# Reshaping a nanobody's interface with a MORN repeat protein

The starting design was a 112-residue nanobody set against a MORN repeat variant from Gammaproteobacteria. Every structure and outcome described here came from computation, and none was confirmed by experiment.

Target sequence, possibly a single domain of the protein: MSAKQETKIIRNEAGIKLAELEMIDGKPHGKTRQWSENGVLTLEAEMKNGQYHGPYKSWWANGNLKEVGSYREGKRVGSYQWYKPTGELWNEHSYE

Starting nanobody: EVQLVESGGGLVQAGGSLRLSCVASGINISENMMAWYRQPPGNERDWVATIIGDGTIFADSVKGRFTVSRDNAKNTLYLQMNSLEPEDTATYYCWDWKYGIWGQGTLVTVSS

Here is the predicted structure of the unmutated complex.
Amino acid sequence: MSAKQETKIIRNEAGIKLAELEMIDGKPHGKTRQWSENGVLTLEAEMKNGQYHGPYKSWWANGNLKEVGSYREGKRVGSYQWYKPTGELWNEHSYE
Amino acid sequence: EVQLVESGGGLVQAGGSLRLSCVASGINISENMMAWYRQPPGNERDWVATIIGDGTIFADSVKGRFTVSRDNAKNTLYLQMNSLEPEDTATYYCWDWKYGIWGQGTLVTVSS
């Protein structure tokens, strides 16, 4: 039997899209995106079996980059960077 | 430290209602995408519902019977379950997407 695949869209009461979640067999799997109520993309990540797995980016409400890194089975791995709302690199860490 | 604690489970007759709570500590859940999952006896966890901001979405099996809300002042997520059926018997878990953590679960048993 094929796995059940779908994309779930979450909206606020005003009809503004806040999130898109790709799903397989009732679990988040694939791409996920989140937006502010003002339409600014605030998160883009990959999911596997309900956990972050793969590239991860987030943004401040002003549209500036906030976080860049990767996850494996829900835990940060490799190079991970945080930026200030003004756009300057604030911190970075290498995860095992 | 970050912790989620579910409560409110118990034994209820079919057709009844139950309200579950998930209290968060060490994090502020008001801006996070949160979810409810359930694990029926002998089965894998199934997604039940997701909330972000005031937006909610439900699995087809519970749509129209369950609602999700949160109280930001109490840092608490709720699952209101109405018109319960024996198939709703499961351990219910809340999930915080940002931190990737589960609570310990609360058991709901629905008898006929």

Residues are numbered sequentially along each chain, without an antibody numbering scheme.

The nanobody lay across the target's strands, using both its loops and its framework. In CDR2, Thr50, Ile52 and Ile57 gathered around target Ile10, with Ile52 also reaching Leu18 and Gln34, and Ile57 reaching Lys8. Binder Asp54 rested on target Asn12, close to the like charge of Glu13. Met33 of CDR1 touched target Leu21 and Gln34, while Trp97 of CDR3 covered Leu21, Pro28 and Met47. From the framework, Trp47 leaned on target Lys8 and Met23, and Glu44 formed a salt bridge with Lys27.

Each mutant added one substitution to the running best, initially the starting design, and was judged against it.

## The CDR2 turn and the CDR3 aromatics

Carrying D54N, the modelled complex appeared about as stable as the running best, which stayed in place. Replacing the binder's carboxylate with an amide removed the like charge beside target Glu13, but Asn54 also let go of Asn12 and found no lasting partner. Elsewhere, binder Trp95 settled against target Gly50. The gains and losses may have cancelled, or all may have been minor.

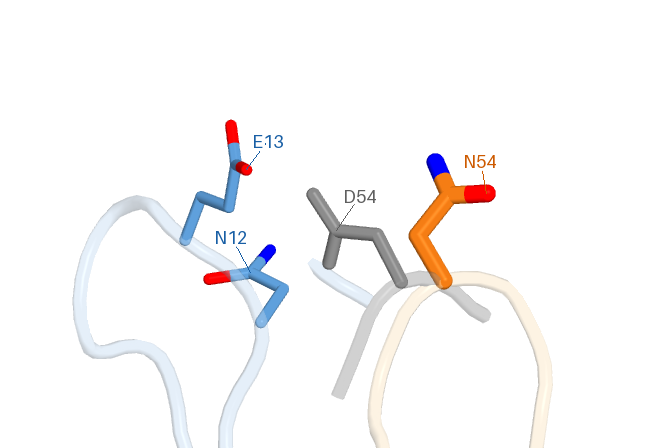
The D54N site with target Asn12 and Glu13, showing the old side chain in gray, the new one in orange and target residues in blue. Here and below, any dashes link polar atoms that lie close in one sampled model; the description keeps to bonds found in a majority of the models.

Checked in silico, W95F looked like a wash and was not kept. Trp95 in CDR3 had only grazed target Gly50 and Gln51, and the smaller phenylalanine made no consistent contact. Binder Met33 also came away from target Leu21. The large indole ring apparently contributed little in this pose.

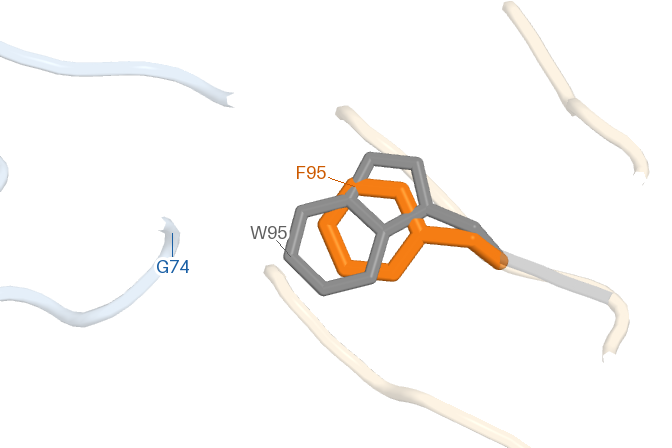
W95F near target Gly74, with the old binder superimposed on the new pose.

With W97Y, the binder was predicted to hold the target far more tightly, and this mutant became the running best. Trp97 had covered target Leu21, Pro28 and Met47, whereas Tyr97 lay against Met47 and Tyr52. The rest of CDR3 gained polar contacts: Lys98 formed a salt bridge with target Glu67 and a backbone hydrogen bond to Tyr71, and Gly100 made a backbone hydrogen bond to Lys75. The smaller aromatic ring may have let the whole loop seat differently, so the benefit need not have come from the tyrosine's own contacts.

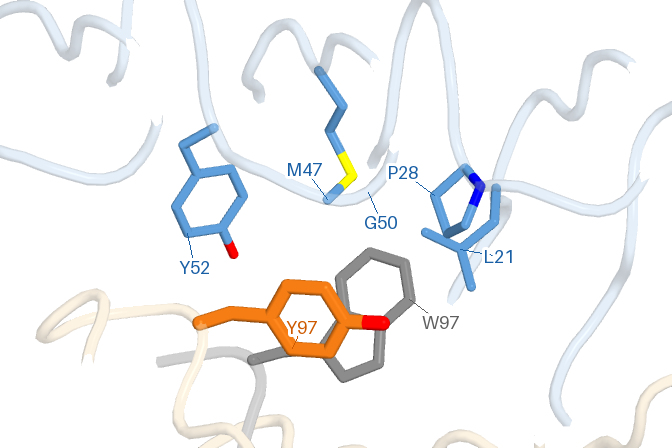
W97Y among target Leu21, Pro28, Met47, Gly50 and Tyr52.

## Around the glycines of CDR2 and CDR3

The G55S substitution compromised predicted affinity and was dropped. Gly55 in CDR2 had skimmed target Ile10, Arg11, Asn12 and Leu18, and serine added a hydrogen bond to the Arg11 backbone. Binder Met33 gained packing on target Ala19 and Gln34, and Glu44 regained its salt bridge with Lys27, but Trp95 left Gln51 and Tyr97 left Met47. Glycine takes little room and allows unusual backbone angles, so even a small side chain may have disturbed the fit.

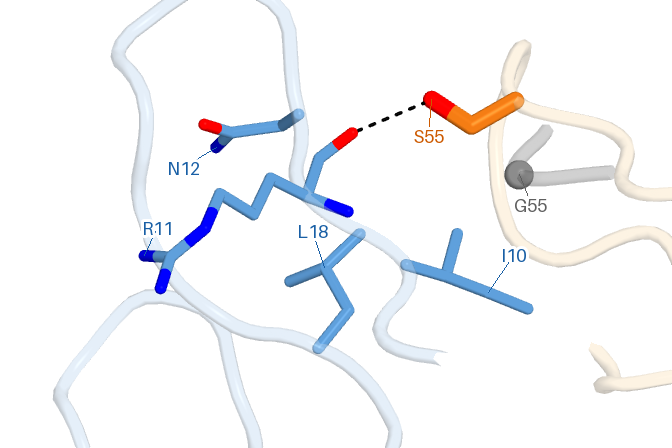
G55S beside target Ile10, Arg11, Asn12 and Leu18.

Frankly, the G100R mutant looked like a large step backward in the prediction, and it was discarded. Gly100 in CDR3 had hydrogen-bonded through its backbone to target Lys75. With arginine there, the binder could not be placed reliably, so the new contacts are unknown. A long, positive side chain might be unwelcome near target Lys75 and Arg76, or the loop might need glycine's flexibility.

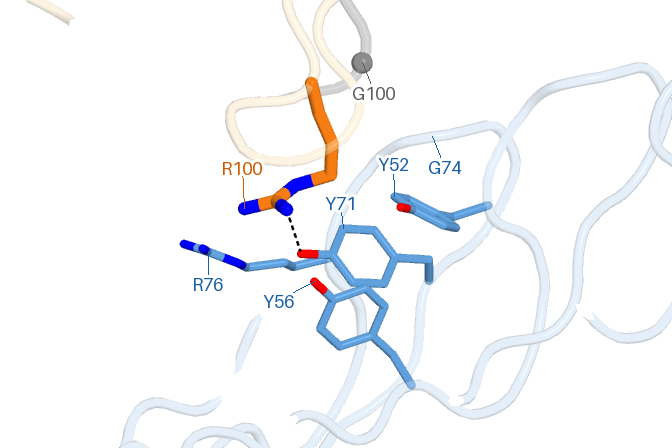
G100R with target Tyr52, Tyr56, Tyr71, Gly74 and Arg76.

The computed effect of Y99H on target engagement was negligible, leaving the running best unchanged. Tyr99 in CDR3 had only brushed target Gly74 and Lys75, and histidine did the same. A side chain so loosely involved probably had little to lose from a smaller, more polar ring.

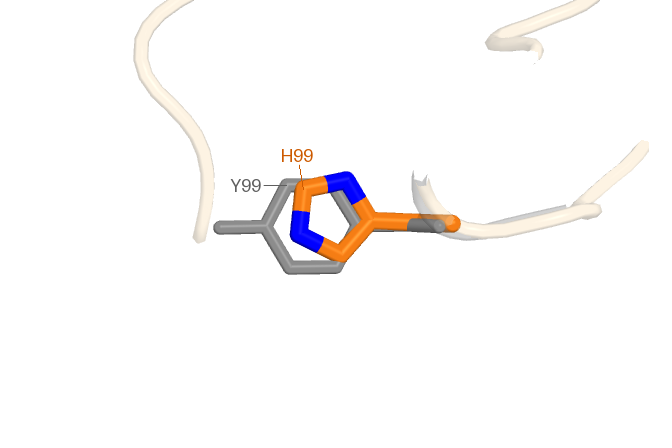
The Y99H site, with no target residue near enough to be drawn.

Carrying G55Y, the predicted complex appeared far less stable than the running best, and glycine stayed. In place of the binder's light touch, Tyr55 pressed against target Ile10, Asn12 and Leu18 and hydrogen-bonded to the Glu13 backbone. Binder Trp95 shifted from target Gln51 to Tyr52, and Tyr97 from Met47 to Thr32. As with serine, extra local contacts accompanied a poorer result, suggesting that the turn accommodated a side chain only at a cost to the overall fit.

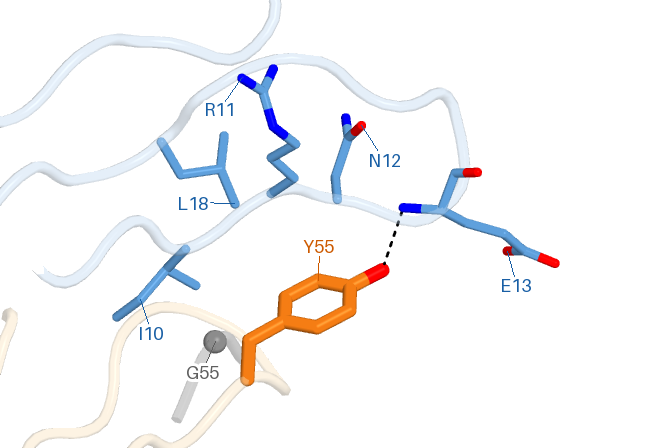
G55Y with target Ile10, Arg11, Asn12, Glu13 and Leu18.

## Charged positions in CDR3 and CDR2

Evaluated computationally, K98A looked like a downgrade and was set aside. Lys98 in CDR3 had occupied a mixed environment, paired with target Glu67 but close to the positive Lys66 and Arg76. Alanine kept the backbone hydrogen bond to target Tyr71 while removing both attraction and repulsion, and binder Gly100 lost its bond to Lys75. New polar contacts from binder Glu44 and Trp95 evidently did not compensate. A charged partner for this patch seemed worth having.

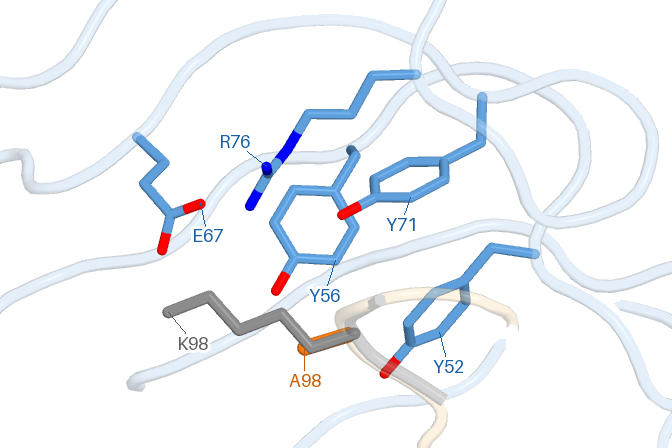
K98A with target Tyr52, Tyr56, Glu67, Tyr71 and Arg76.

With D54Y, the binder was expected to grip the target less firmly, so the substitution was not retained. Binder Asp54 had rested on target Asn12, near the acidic Glu13 and Glu37. Tyrosine removed the like charge but found no stable contact, and in CDR3 the bond from Gly100 to target Lys75 disappeared. Because asparagine had lost the same local contact without penalty, the ring's bulk was a likelier cause.

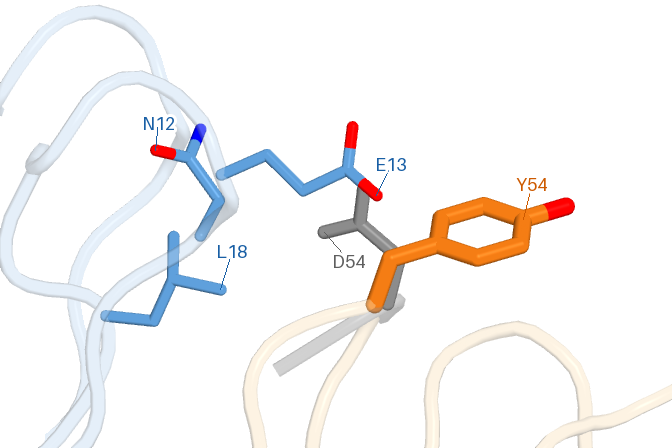
D54Y near target Asn12, Glu13 and Leu18.

The D54H substitution also lowered modelled affinity, and the running best stood. Like tyrosine, binder His54 gave up target Asn12 without engaging anything else. The contacts alone did not explain why it fared worse than asparagine, although the result fitted the idea that this turn disliked rings.

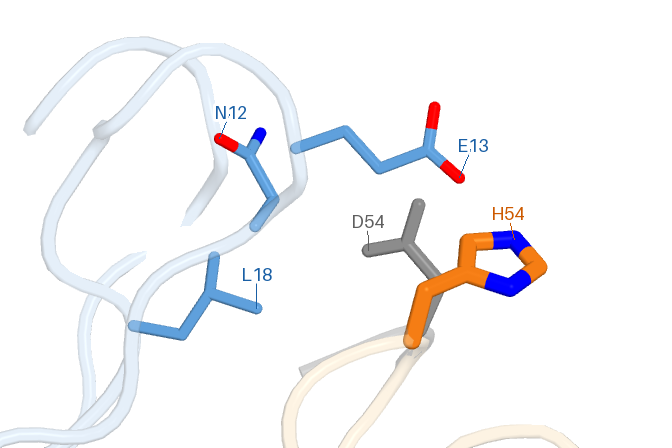
D54H near target Asn12, Glu13 and Leu18.

The K98E mutant looked like a large improvement in the model and became the running best, now W97Y+K98E. Reversing the binder's charge exchanged its partners: Glu98 formed a salt bridge with target Lys66 and sat near the like charge of Glu67, while its backbone hydrogen bond moved from Tyr71 to Tyr56. Binder Tyr97 gave up packing on target Met47 and Tyr52, and Trp95 left Gln51. Meanwhile, binder Met33 gained target Gln34, Glu44 paired with Lys27, and Asp54 hydrogen-bonded to the Glu13 backbone.

Since alanine had done worse, removing the positive charge was not sufficient. An acid probably suited a patch containing both Lys66 and Arg76, though the wider rearrangement may also have contributed.

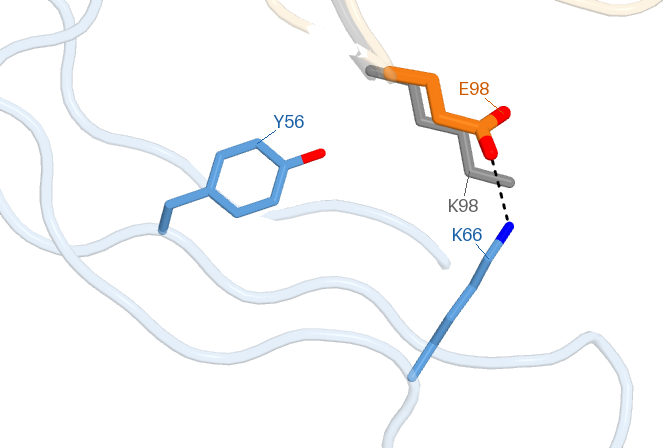
K98E with target Tyr56 and Lys66, the old binder being superimposed on the new pose.

## The cluster around target Ile10

Under I57T, computed target engagement improved, making W97Y+K98E+I57T the running best. Ile57 in CDR2 had touched target Lys8 and Ile10. Threonine kept only the Ile10 contact, but neighbouring binder Phe58 gained a backbone hydrogen bond to Lys8. Threonine is branched like isoleucine but shorter, so it may have preserved the useful packing while letting the backbone approach the target strand.

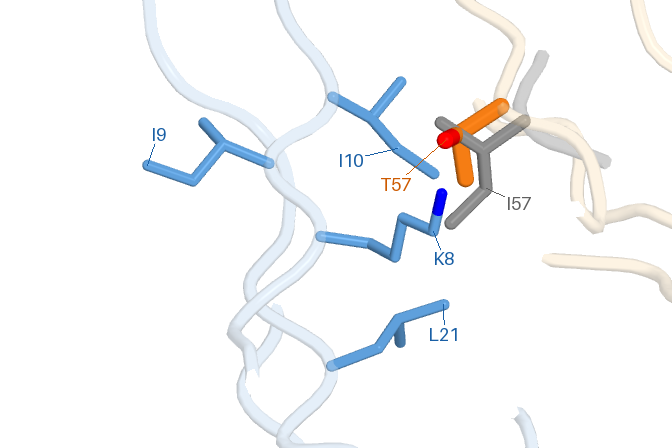
I57T with target Lys8, Ile9, Ile10 and Leu21.

Carrying I52T, the modelled complex appeared far less stable, and the mutant was rejected. Binder Ile52 had nestled among target Ile10, Leu18 and Gln34, and with threonine no trustworthy binding arrangement emerged. The exchange that helped at position 57 probably removed essential hydrophobic bulk here, though the uncertain structure could not confirm that.

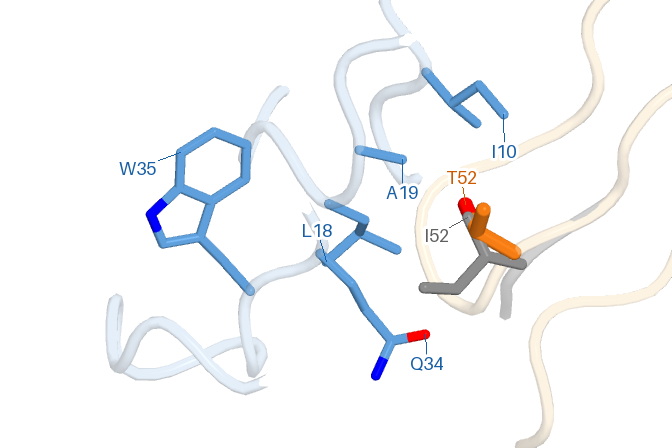
I52T with target Ile10, Leu18, Ala19, Gln34 and Trp35, the variant being superimposed on the earlier design's pose.

Checked in silico, T50V looked like a severe downgrade and was not adopted. Thr50 in CDR2 had lain against target Ile10 and Leu21, and the similarly shaped valine touched the same residues. The contacts therefore offered no explanation. The threonine hydroxyl might have supported the binder's own conformation, but that is conjecture.

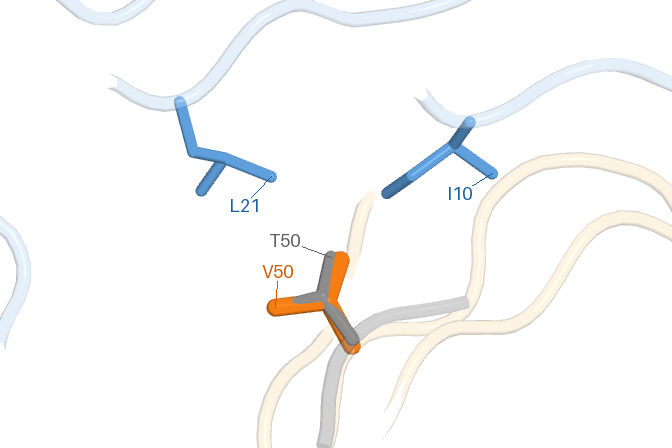
T50V against target Ile10 and Leu21.

## The CDR3 contact with target Tyr52, and the CDR2 turn

With Y97L, the binder was predicted to bind much more weakly, so tyrosine remained. By this stage, binder Tyr97 rested on target Thr32 and made a backbone hydrogen bond to Tyr52. Leucine preserved the bond but lost the packing. Taken with the tryptophan result, this suggested a need for a ring of tyrosine's size or polarity, which hydrophobicity alone could not meet.

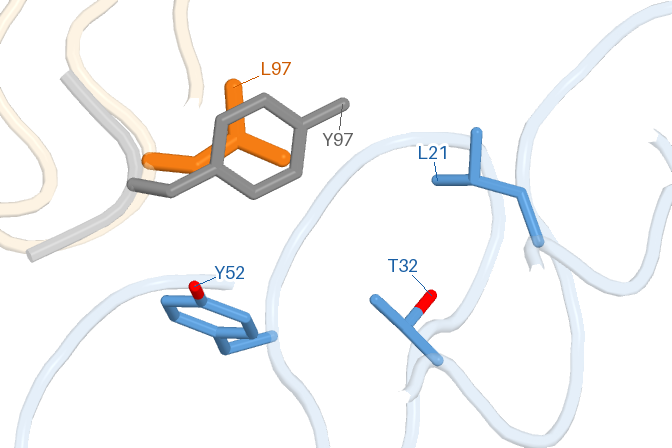
Y97L with target Leu21, Thr32 and Tyr52.

The G55P substitution sharply reduced predicted affinity and was discarded. Binder Gly55 had grazed target Ile10 and Arg11, and proline packed against Ile10. However, binder Asp54 lost its hydrogen bond to the target Glu13 backbone, Asp46 its salt bridge with Lys27, and Trp95 its contact with Met47. Proline both adds bulk and restricts the backbone, reinforcing the inference that this turn needed glycine's small size or freedom.

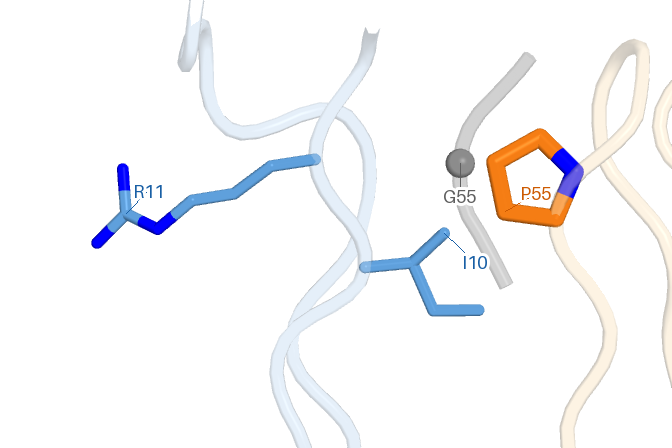
G55P beside target Ile10 and Arg11.

The D54T mutant looked like a wash in the prediction, and the running best was retained. Binder Asp54 had by now packed on target Asn12 and Glu13 and hydrogen-bonded to the Glu13 backbone, despite their matching charges. Threonine only brushed Glu13. Relief from repulsion may have offset the lost contacts, and a small polar residue again proved acceptable.

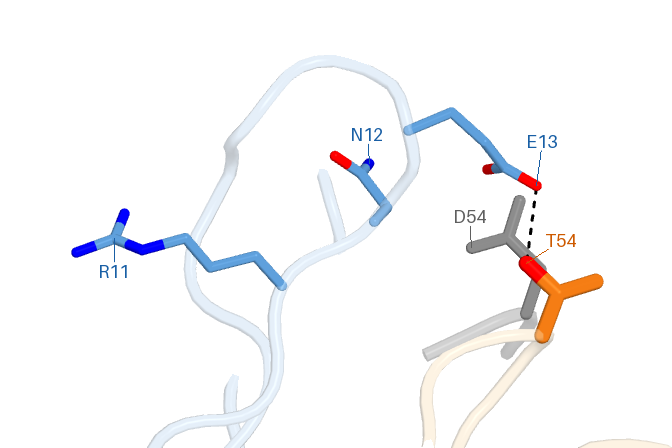
D54T with target Arg11, Asn12 and Glu13.

## The assembled interface

The best design overall was W97Y+K98E+I57T. It was predicted to bind far better than the start, and its interface was modelled with confidence.

Final nanobody: EVQLVESGGGLVQAGGSLRLSCVASGINISENMMAWYRQPPGNERDWVATIIGDGTTFADSVKGRFTVSRDNAKNTLYLQMNSLEPEDTATYYCWDYEYGIWGQGTLVTVSS

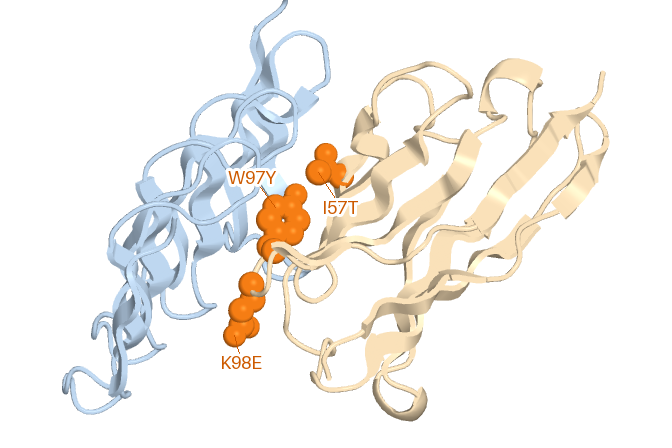
The whole final complex, with the target in pale blue, the binder in pale orange and the side chains that differ from the start as orange spheres.

## What the target asks of a binder

The predictions favored a close CDR2 fit around target Ile10. That meant hydrophobic Ile52 reaching Leu18 and Gln34, Thr50 beside Leu21, and a short Thr57 alongside the backbone bond from Phe58 to target Lys8. In the turn, they favored glycine at binder position 55 and a small polar residue at 54.

In CDR3, they favored Tyr97 against target Thr32 and an acidic residue at 98 facing Lys66. Binder positions 95 and 99 each tolerated a different aromatic ring when tested, although Trp95 ultimately lay against target Met47 and Tyr52.

The framework supplied further contacts whose importance went untested. Binder Trp47 covered target Lys8, Leu21, Met23 and Pro28, and Tyr37 met Gly50. Binder Glu44 and Asp46 paired with target Lys27, and Asp60 with Lys8.

The predictions disfavored rings at binder position 54, every replacement tried for Gly55, valine at 50, threonine at 52, leucine at 97, alanine at 98 and arginine at 100. They tended to reward substitutions that helped the surrounding loop engage the target, whereas added contacts at the substituted residue alone were a poor guide.